The starting design is a 70-residue helical minibinder that rests its second and third helices against a bacterial DUF2849 domain-containing protein.

Target sequence: MKPTAQQILTANHLLSGDVVFRAADGEWVADVDRAEVLSGKDTIDAALQKGMADIDRCLVVAVEAIDVKVEDGHVVPLRLRERIRANGPTIKADHRADLRPF

Starting binder: SMTIKELIEEAKKFLKELSPKMIVIRNDFKYLISYLEYYEENGIDYKELLAYYNELVDEAEEEEEKLKNQ

The predicted pose of the binder on its target:
């Protein structure tokens, strides 16, 4: 039996374009550490169905499941592009204007 | 070869010319540019960011082609 990778759902907020992640309560949040960590094909497929429905509700676009690992309570995407999306540059976060969802 | 400063300027020019409709890929370019600027300031080897830039350009060109073809 192959081990199932841990995954989270990511998307882009429709209006702002900001990178967001799906929390366990169904909210799309900016903090990757608040993402619901999923394992198992059926669990992931069910979560994807719910995330895809949020596209139809015009909340988000580009819903994807991405591979992660959990280290010391932090959610870490396995691929570089997903880490960039999740964490952003540390210095630039200190210089950003206050981000709003819209 | 291309310096990191030249890459940053090329990426900013590319972003400026992207269709405003391409919200996701434009956001990906903004984040990449921020990473490149951080790497430049700290002298970090940017080889993997250059590879990622090339991937984003390919994705952007594919998306622009879809927009032209409906």
């Amino acid at each position: 039996m192959k081990p199932t990778a841990q995954q989270i759902l990511t998307a882009n907020h429709l209006l702002s374009g900001d990178v967001v992640f799906r929390a366990a309560d169904g909210e799309w949040v900016a903090d990757v550490d608040r993402a619901e960590v999923l394992s198992g094909k059926d669990t992931i497929d069910a979560a994807l169905q719910k995330g895809m429905a949020d596209i139809d509700r015009c909340l988000v676009v580009a819903v994807e499941a991405i591979d992660v690992k959990v280290e010391d309570g932090h959610v870490v995407p396995l691929r570089l592009r997903e880490r960039i999306r999740a964490n952003g540059p540390t210095i630039k976060a200190d210089h950003r204007a206050d981000l709003r969802p819209f | 070869s291309m310096t990191i400063k030249e890459l940053i300027e090329e990426a900013k020019k590319f972003l400026k010319e992207l269709s405003p409709k391409m919200i996701v890929i434009r956001n990906d370019f903004k984040y990449l540019i921020s990473y490149l600027e951080y790497y430049e300031e700290n002298g970090i080897d940017y080889k993997e960011l250059l590879a990622y830039y090339n991937e984003l350009v390919d994705e952007a060109e594919e998306e622009e082609e879809k927009l032209k073809n409906q």

On helix 2, binder Tyr31 lies against target Val19, Ile84, Arg85 and Gly88, while binder Asp28 forms salt bridges with target Arg81 and Arg85. From helix 3, binder Tyr52 and Glu59 also reach target Arg81. All structures and outcomes here are computed predictions, with no binding measured. Each variant is built on the incumbent, the best design so far, and only improvements carry forward.

Assessed with Val24 to Ile, the binder is predicted to underperform the incumbent. Binder Val24 sits against target Asn12, and with isoleucine the binder has no reliable placement. Both side chains are branched and hydrophobic, so the extra carbon may be hard to accommodate.

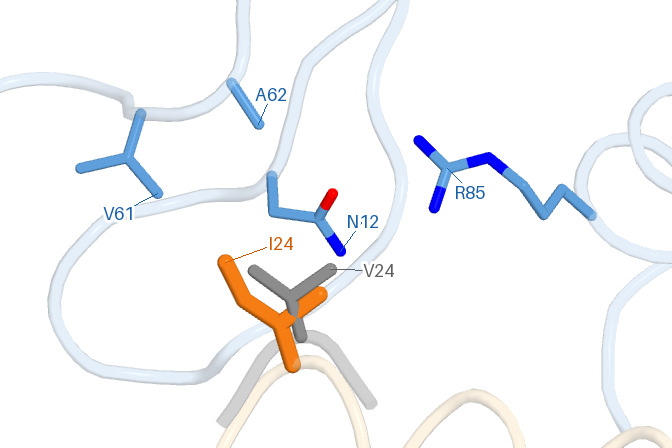
Val24 to Ile, with the old side chain gray, the new one orange, and target Asn12, Val61, Ala62 and Arg85 blue. Dashes in these pictures mark polar contacts in a single prediction; only those that persist from model to model count as bonds in the text.

Consider Phe14 to Glu with Glu17 to Lys: the pair helps predicted binding and is carried forward. Neither helix 1 position holds a steady target contact before or after, so the benefit is presumably indirect. Elsewhere, binder Asn27 settles against target Gly17 and binder Tyr31 gains a hydrogen bond to the target's Val19 backbone, while binder Glu48 eases off target Leu80.

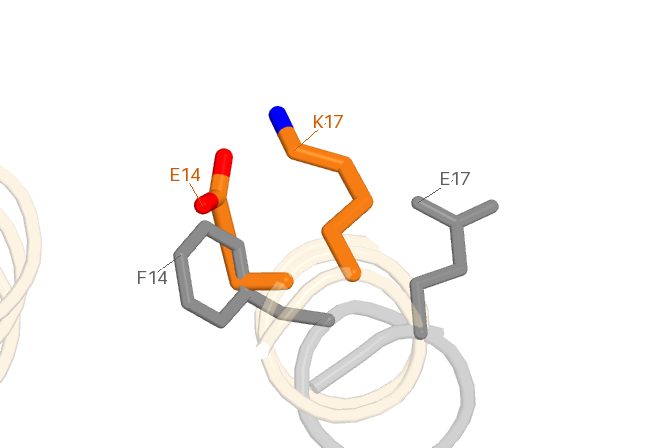
Phe14 to Glu and Glu17 to Lys, with no target residue near enough to draw.

As a result of Val24 to Phe and Tyr31 to Ile, much predicted affinity is lost. No dependable docking remains. Isoleucine lacks the ring and hydroxyl with which binder Tyr31 engages target Val19, and phenylalanine adds bulk beside target Asn12. Either could be responsible.

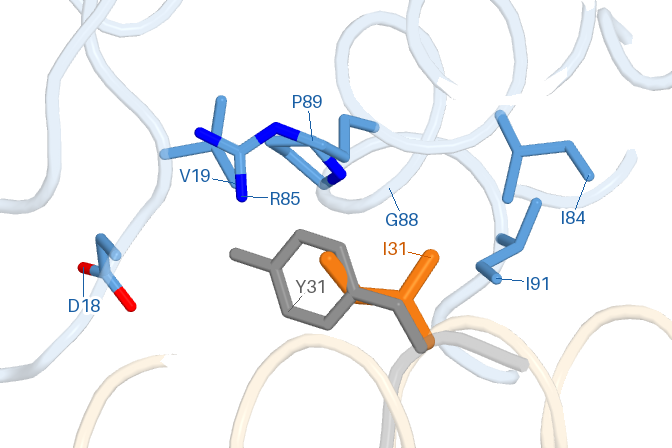
Tyr31 to Ile among target Val19, Ile84, Arg85, Gly88 and Pro89.

Under Tyr35 to Ala, the modelled interface becomes weaker. Binder Tyr35 lies on target Ile84 and Asn87, hydrogen bonding to Asn87 and the target's Arg83 backbone. Alanine keeps only the Ile84 contact. The binder shifts, its Glu59 regaining a salt bridge to target Arg81 and its Tyr31 leaving target Ile84, which suggests that Tyr35 helps position the helix.

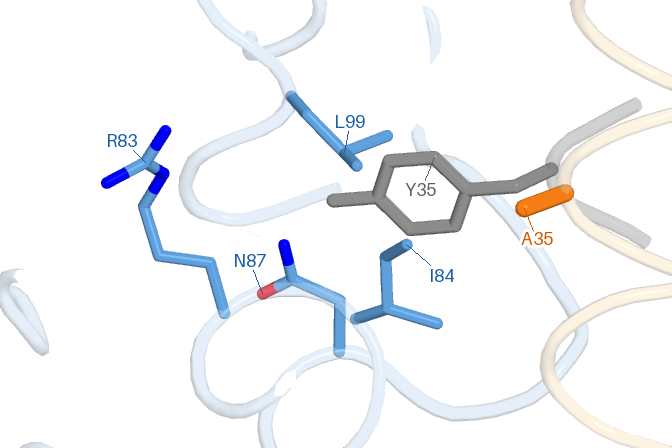
Tyr35 to Ala beside target Arg83, Ile84, Asn87 and Leu99.

For predicted binding, Leu49 to Phe is highly detrimental. Binder Leu49, on helix 3, only grazes target Ile84, yet the replacement leaves the binding position uncertain. A rigid ring may not fit at this margin of the interface.

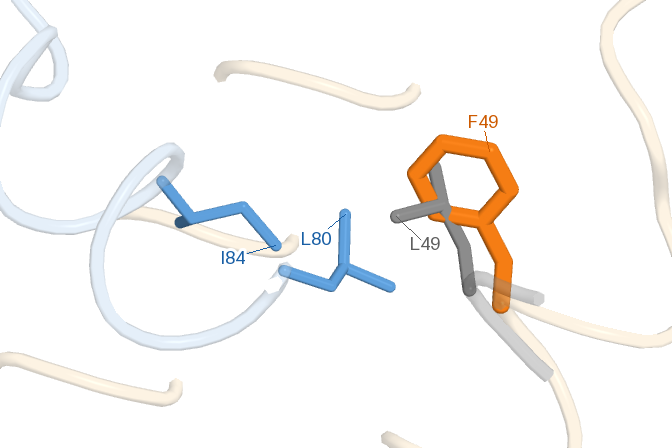
Leu49 to Phe, overlaid on the earlier design's pose, near target Leu80 and Ile84.

Bearing Tyr31 to Glu and Glu48 to Met, the binder is expected to bind far less strongly, and it cannot be placed with confidence. Binder Glu48 only brushes target Leu80, whereas Tyr31 is central to the interface. Trading that ring for a charge is the likelier cause, though the two effects are not separated.

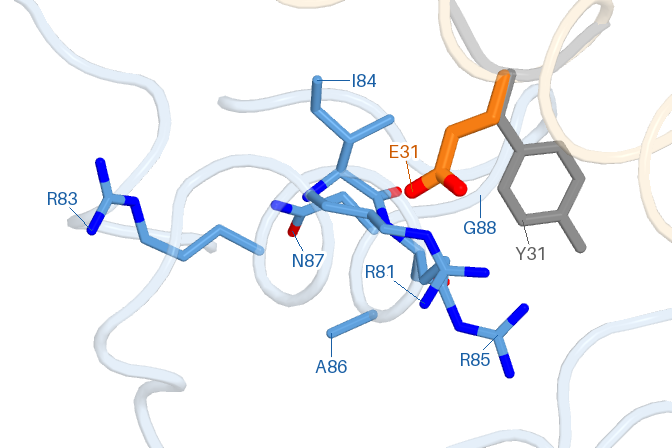
Tyr31 to Glu, overlaid on the earlier design's pose, near target Ile84, Arg85 and Gly88.

Assessed with Tyr31 to Phe, the binder is predicted to fall behind the incumbent. The ring still meets target Val19, Ile84, Arg85, Gly88 and Pro89, but the hydrogen bond to the Val19 backbone disappears, and binder Asn27 loses its hold on target Gly17. Only the hydroxyl is removed, so it appears to supply an anchor that packing alone cannot.

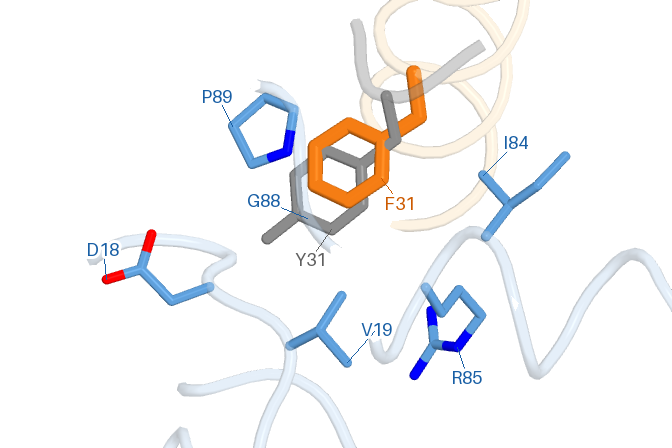
Tyr31 to Phe among target Val19, Ile84, Arg85, Gly88 and Pro89.

Consider Glu48 to Trp: it badly hurts predicted binding. The binder's glutamate makes only glancing contact with target Leu80. A large hydrophobic ring could in principle cover that leucine, but no convincing complex emerges, and the contacts do not show why.

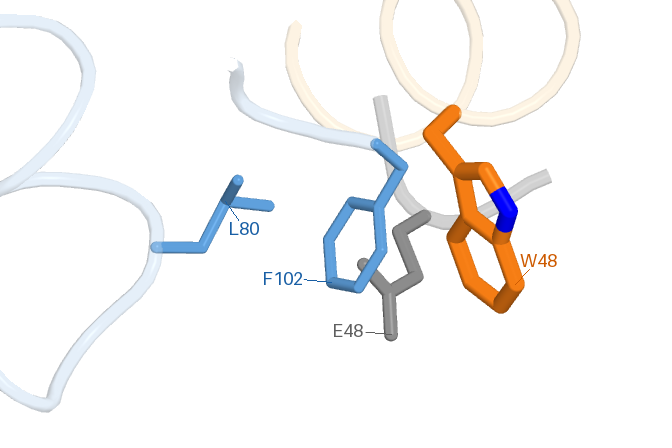
Glu48 to Trp near target Leu80 and Phe102.

As a result of Leu32 to Gln, computed affinity drops sharply. Binder Leu32 scarcely reaches target Ile84, yet the variant finds no settled position. A polar amide may disturb the hydrophobic packing that supports helix 2.

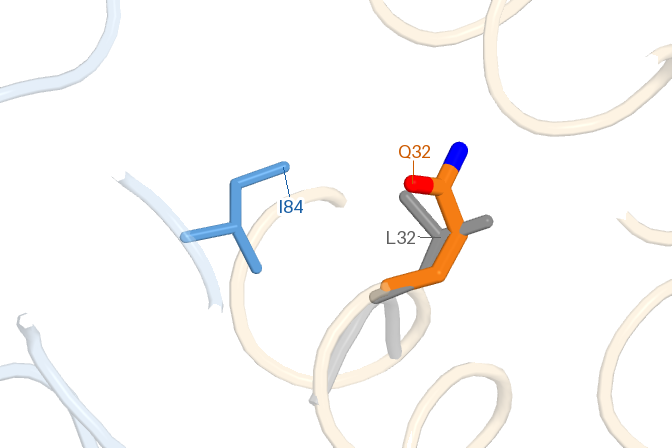
Leu32 to Gln beside target Ile84.

Under Asn27 to Thr and Glu41 to Lys, the modelled interface becomes stronger, and this variant becomes the incumbent. The binder's threonine keeps the hydrogen bond to the target's Gly17 backbone, without asparagine's packing there. Binder position 41 has no lasting target contact in either form. The contacts do not explain the gain, and neither replacement can be credited alone.

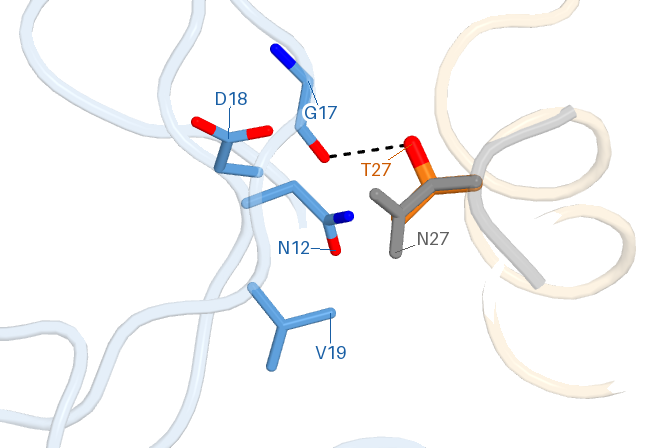
Asn27 to Thr near target Asn12, Gly17, Asp18 and Val19.

For predicted binding, Asp28 to Thr with Tyr52 to Arg is severely detrimental. Binder Asp28 pairs with target Arg81 and Arg85, and binder Tyr52 lies on target Arg81 and Ile84. The variant has no reliable pose, plausibly because it removes a negative charge and adds a positive one opposite these arginines.

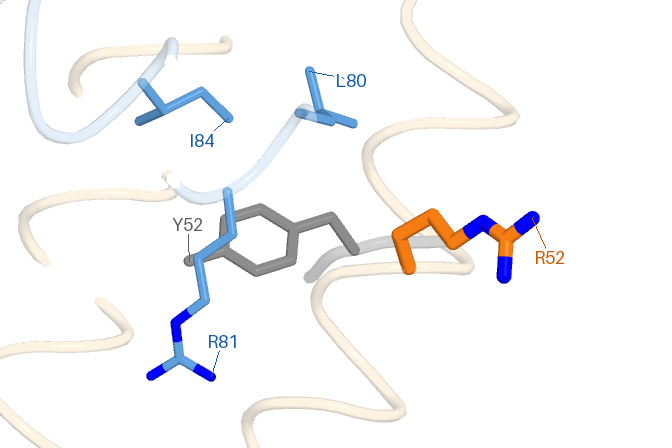
Tyr52 to Arg, overlaid on the earlier design's pose, near target Leu80, Arg81 and Ile84.

Bearing Ile23 to Lys and Leu49 to Ala, the binder is predicted to bind much more weakly. Binder Ile23 lightly touches target Leu14 and Gly17, as binder Leu49 does target Leu80 and Ile84. With both replaced, docking becomes uncertain, so one or both may provide more hydrophobic support than those contacts suggest.

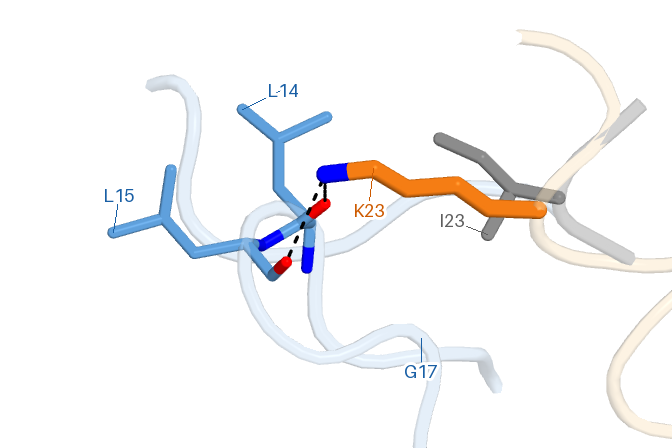
Ile23 to Lys near target Leu14, Leu15 and Gly17.

Assessed with Tyr31 to Ile and Leu49 to Phe, the binder is predicted to trail the incumbent by a wide margin. Binder Ile31 keeps target Ile84 and Arg85 but loses Val19, Gly88 and Pro89, hydrogen bond included. Binder Phe49 rests on target Ile84, binder Tyr35 picks up target Gly88 and Pro89, and binder Tyr38 leaves target Ala93. Leu49 to Phe is very costly alone, so position 31 cannot take all the blame.

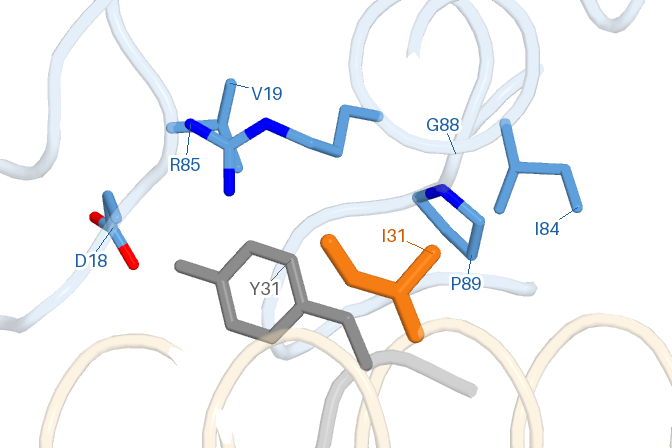
Tyr31 to Ile beside target Asp18, Val19, Ile84, Arg85, Gly88 and Pro89.

Consider Val24 to Leu: it greatly hurts predicted binding. Leucine meets target Asn12 just as valine does, so the contacts leave the loss unexplained. Together with the isoleucine result, it suggests a site suited to valine's compact shape.

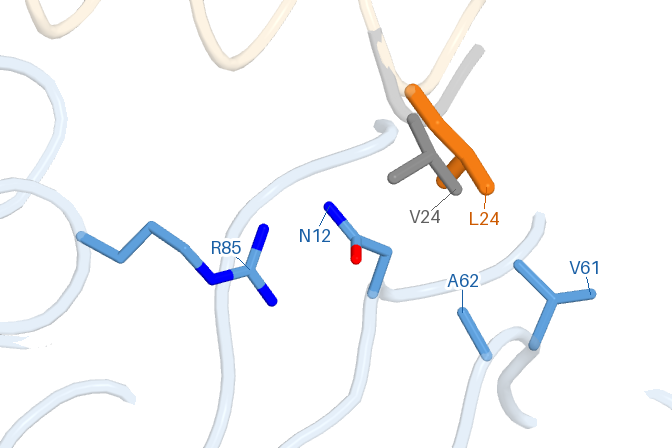
Val24 to Leu near target Asn12, Val61, Ala62 and Arg85.

As a result of Phe29 to Met, predicted affinity is gained, and the replacement is kept. Neither side chain steadily contacts the target. However, neighboring binder Asp28 now also lies against target Arg85, and binder Tyr52 gains a hydrogen bond to target Arg81. Flexible methionine may let helices 2 and 3 settle more favorably against the arginines.

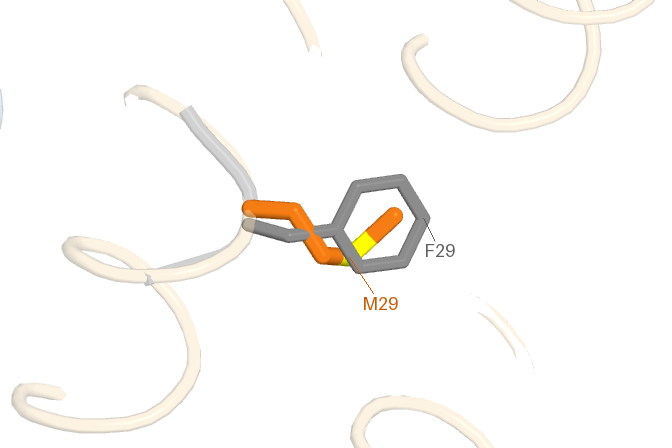
Phe29 to Met, with no target residue close enough to show.

Under Ile23 to Lys and Glu59 to Gly, the modelled interface becomes far weaker. Binder position 23 trades packing on target Val61 for a hydrogen bond to the target's Leu14 backbone, and glycine gives up the salt bridge to target Arg81. The newly gained contacts of binder Asp28 and Tyr52 also vanish. A looser grip on the arginines may contribute, as may glycine's tendency to destabilize helices.

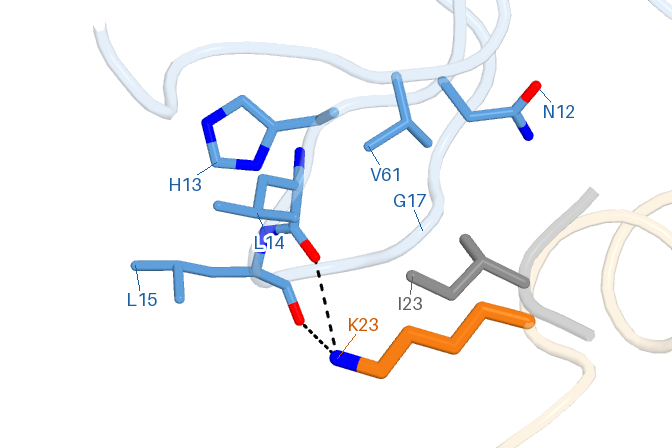
Ile23 to Lys near target Asn12, Leu14, Gly17 and Val61.

For predicted binding, Tyr31 to Ile with Leu32 to Val is strongly detrimental. Binder Ile31 retains target Ile84, Gly88 and Pro89 but loses Val19 and Arg85, and binder Val32 gives up leucine's faint touch on target Ile84. Binder Ser34 gains packing on target Pro89, while binder Tyr52 loses its hydrogen bond to target Arg81. The shorter side chains probably leave the center underfilled.

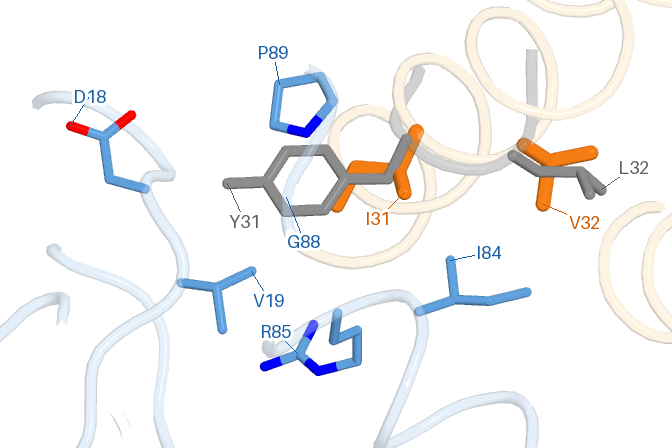
Tyr31 to Ile and Leu32 to Val near target Val19, Ile84, Arg85, Gly88 and Pro89.

Bearing Val24 to Ile and Ser34 to Asp, the binder is expected to bind much less strongly. Binder Ile24 reaches target Val61 and Ala62 as well as Asn12, so broader contact need not mean improvement. Binder Asp34 touches target Pro89 but lacks serine's hydrogen bond to its backbone, which a carboxylate cannot donate. That may compound the cost seen earlier for Ile24 alone.

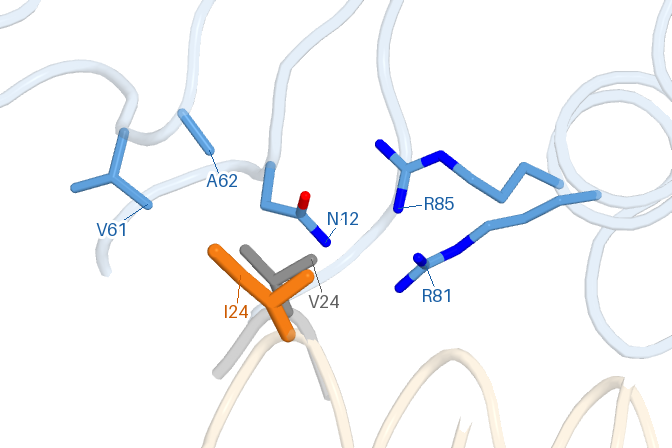
Val24 to Ile near target Asn12, Val61, Ala62, Arg81 and Arg85.

The best design overall carries Phe14 to Glu, Glu17 to Lys, Asn27 to Thr, Phe29 to Met and Glu41 to Lys. It is predicted to be far better than the start, with a confidently modelled interface.

Final binder: SMTIKELIEEAKKELKKLSPKMIVIRTDMKYLISYLEYYEKNGIDYKELLAYYNELVDEAEEEEEKLKNQ

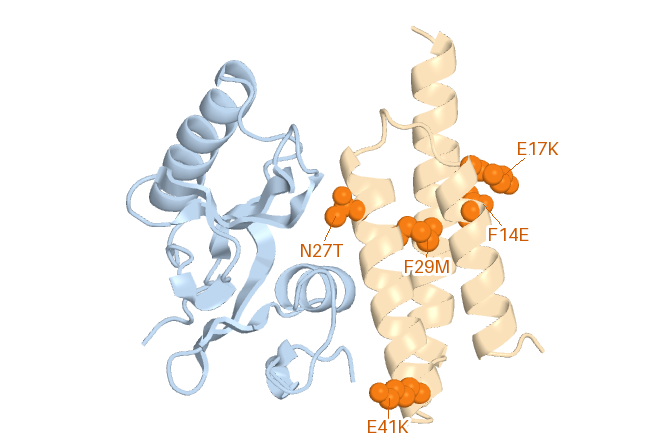
The final complex, with the target pale blue, the binder pale orange, and side chains that differ from the start as orange spheres.

The predictions favor a helix 2 built around binder Tyr31, whose ring lies on target Ile84, Arg85, Gly88 and Pro89 and whose hydroxyl reaches the target's Val19 backbone. Binder Tyr35 extends the aromatic surface over target Ile84, Asn87 and Ile91. Small hydroxyl side chains at binder Thr27 and Ser34 bond to the target backbone, and compact Val24 suits the site beside target Asn12. Target Arg81 and Arg85 are met by acidic binder Asp28, with binder Glu59 and Tyr52 also engaging Arg81.

The predictions disfavor enlarging binder Val24, trimming Tyr31 or Tyr35, placing bulky rings at positions 48 or 49, and introducing glutamine at 32. Paired replacements also caution against lysine at binder position 23 and removing the acids that face the arginines. The predicted gains come from variants that preserve the central contacts and mostly change residues outside the interface.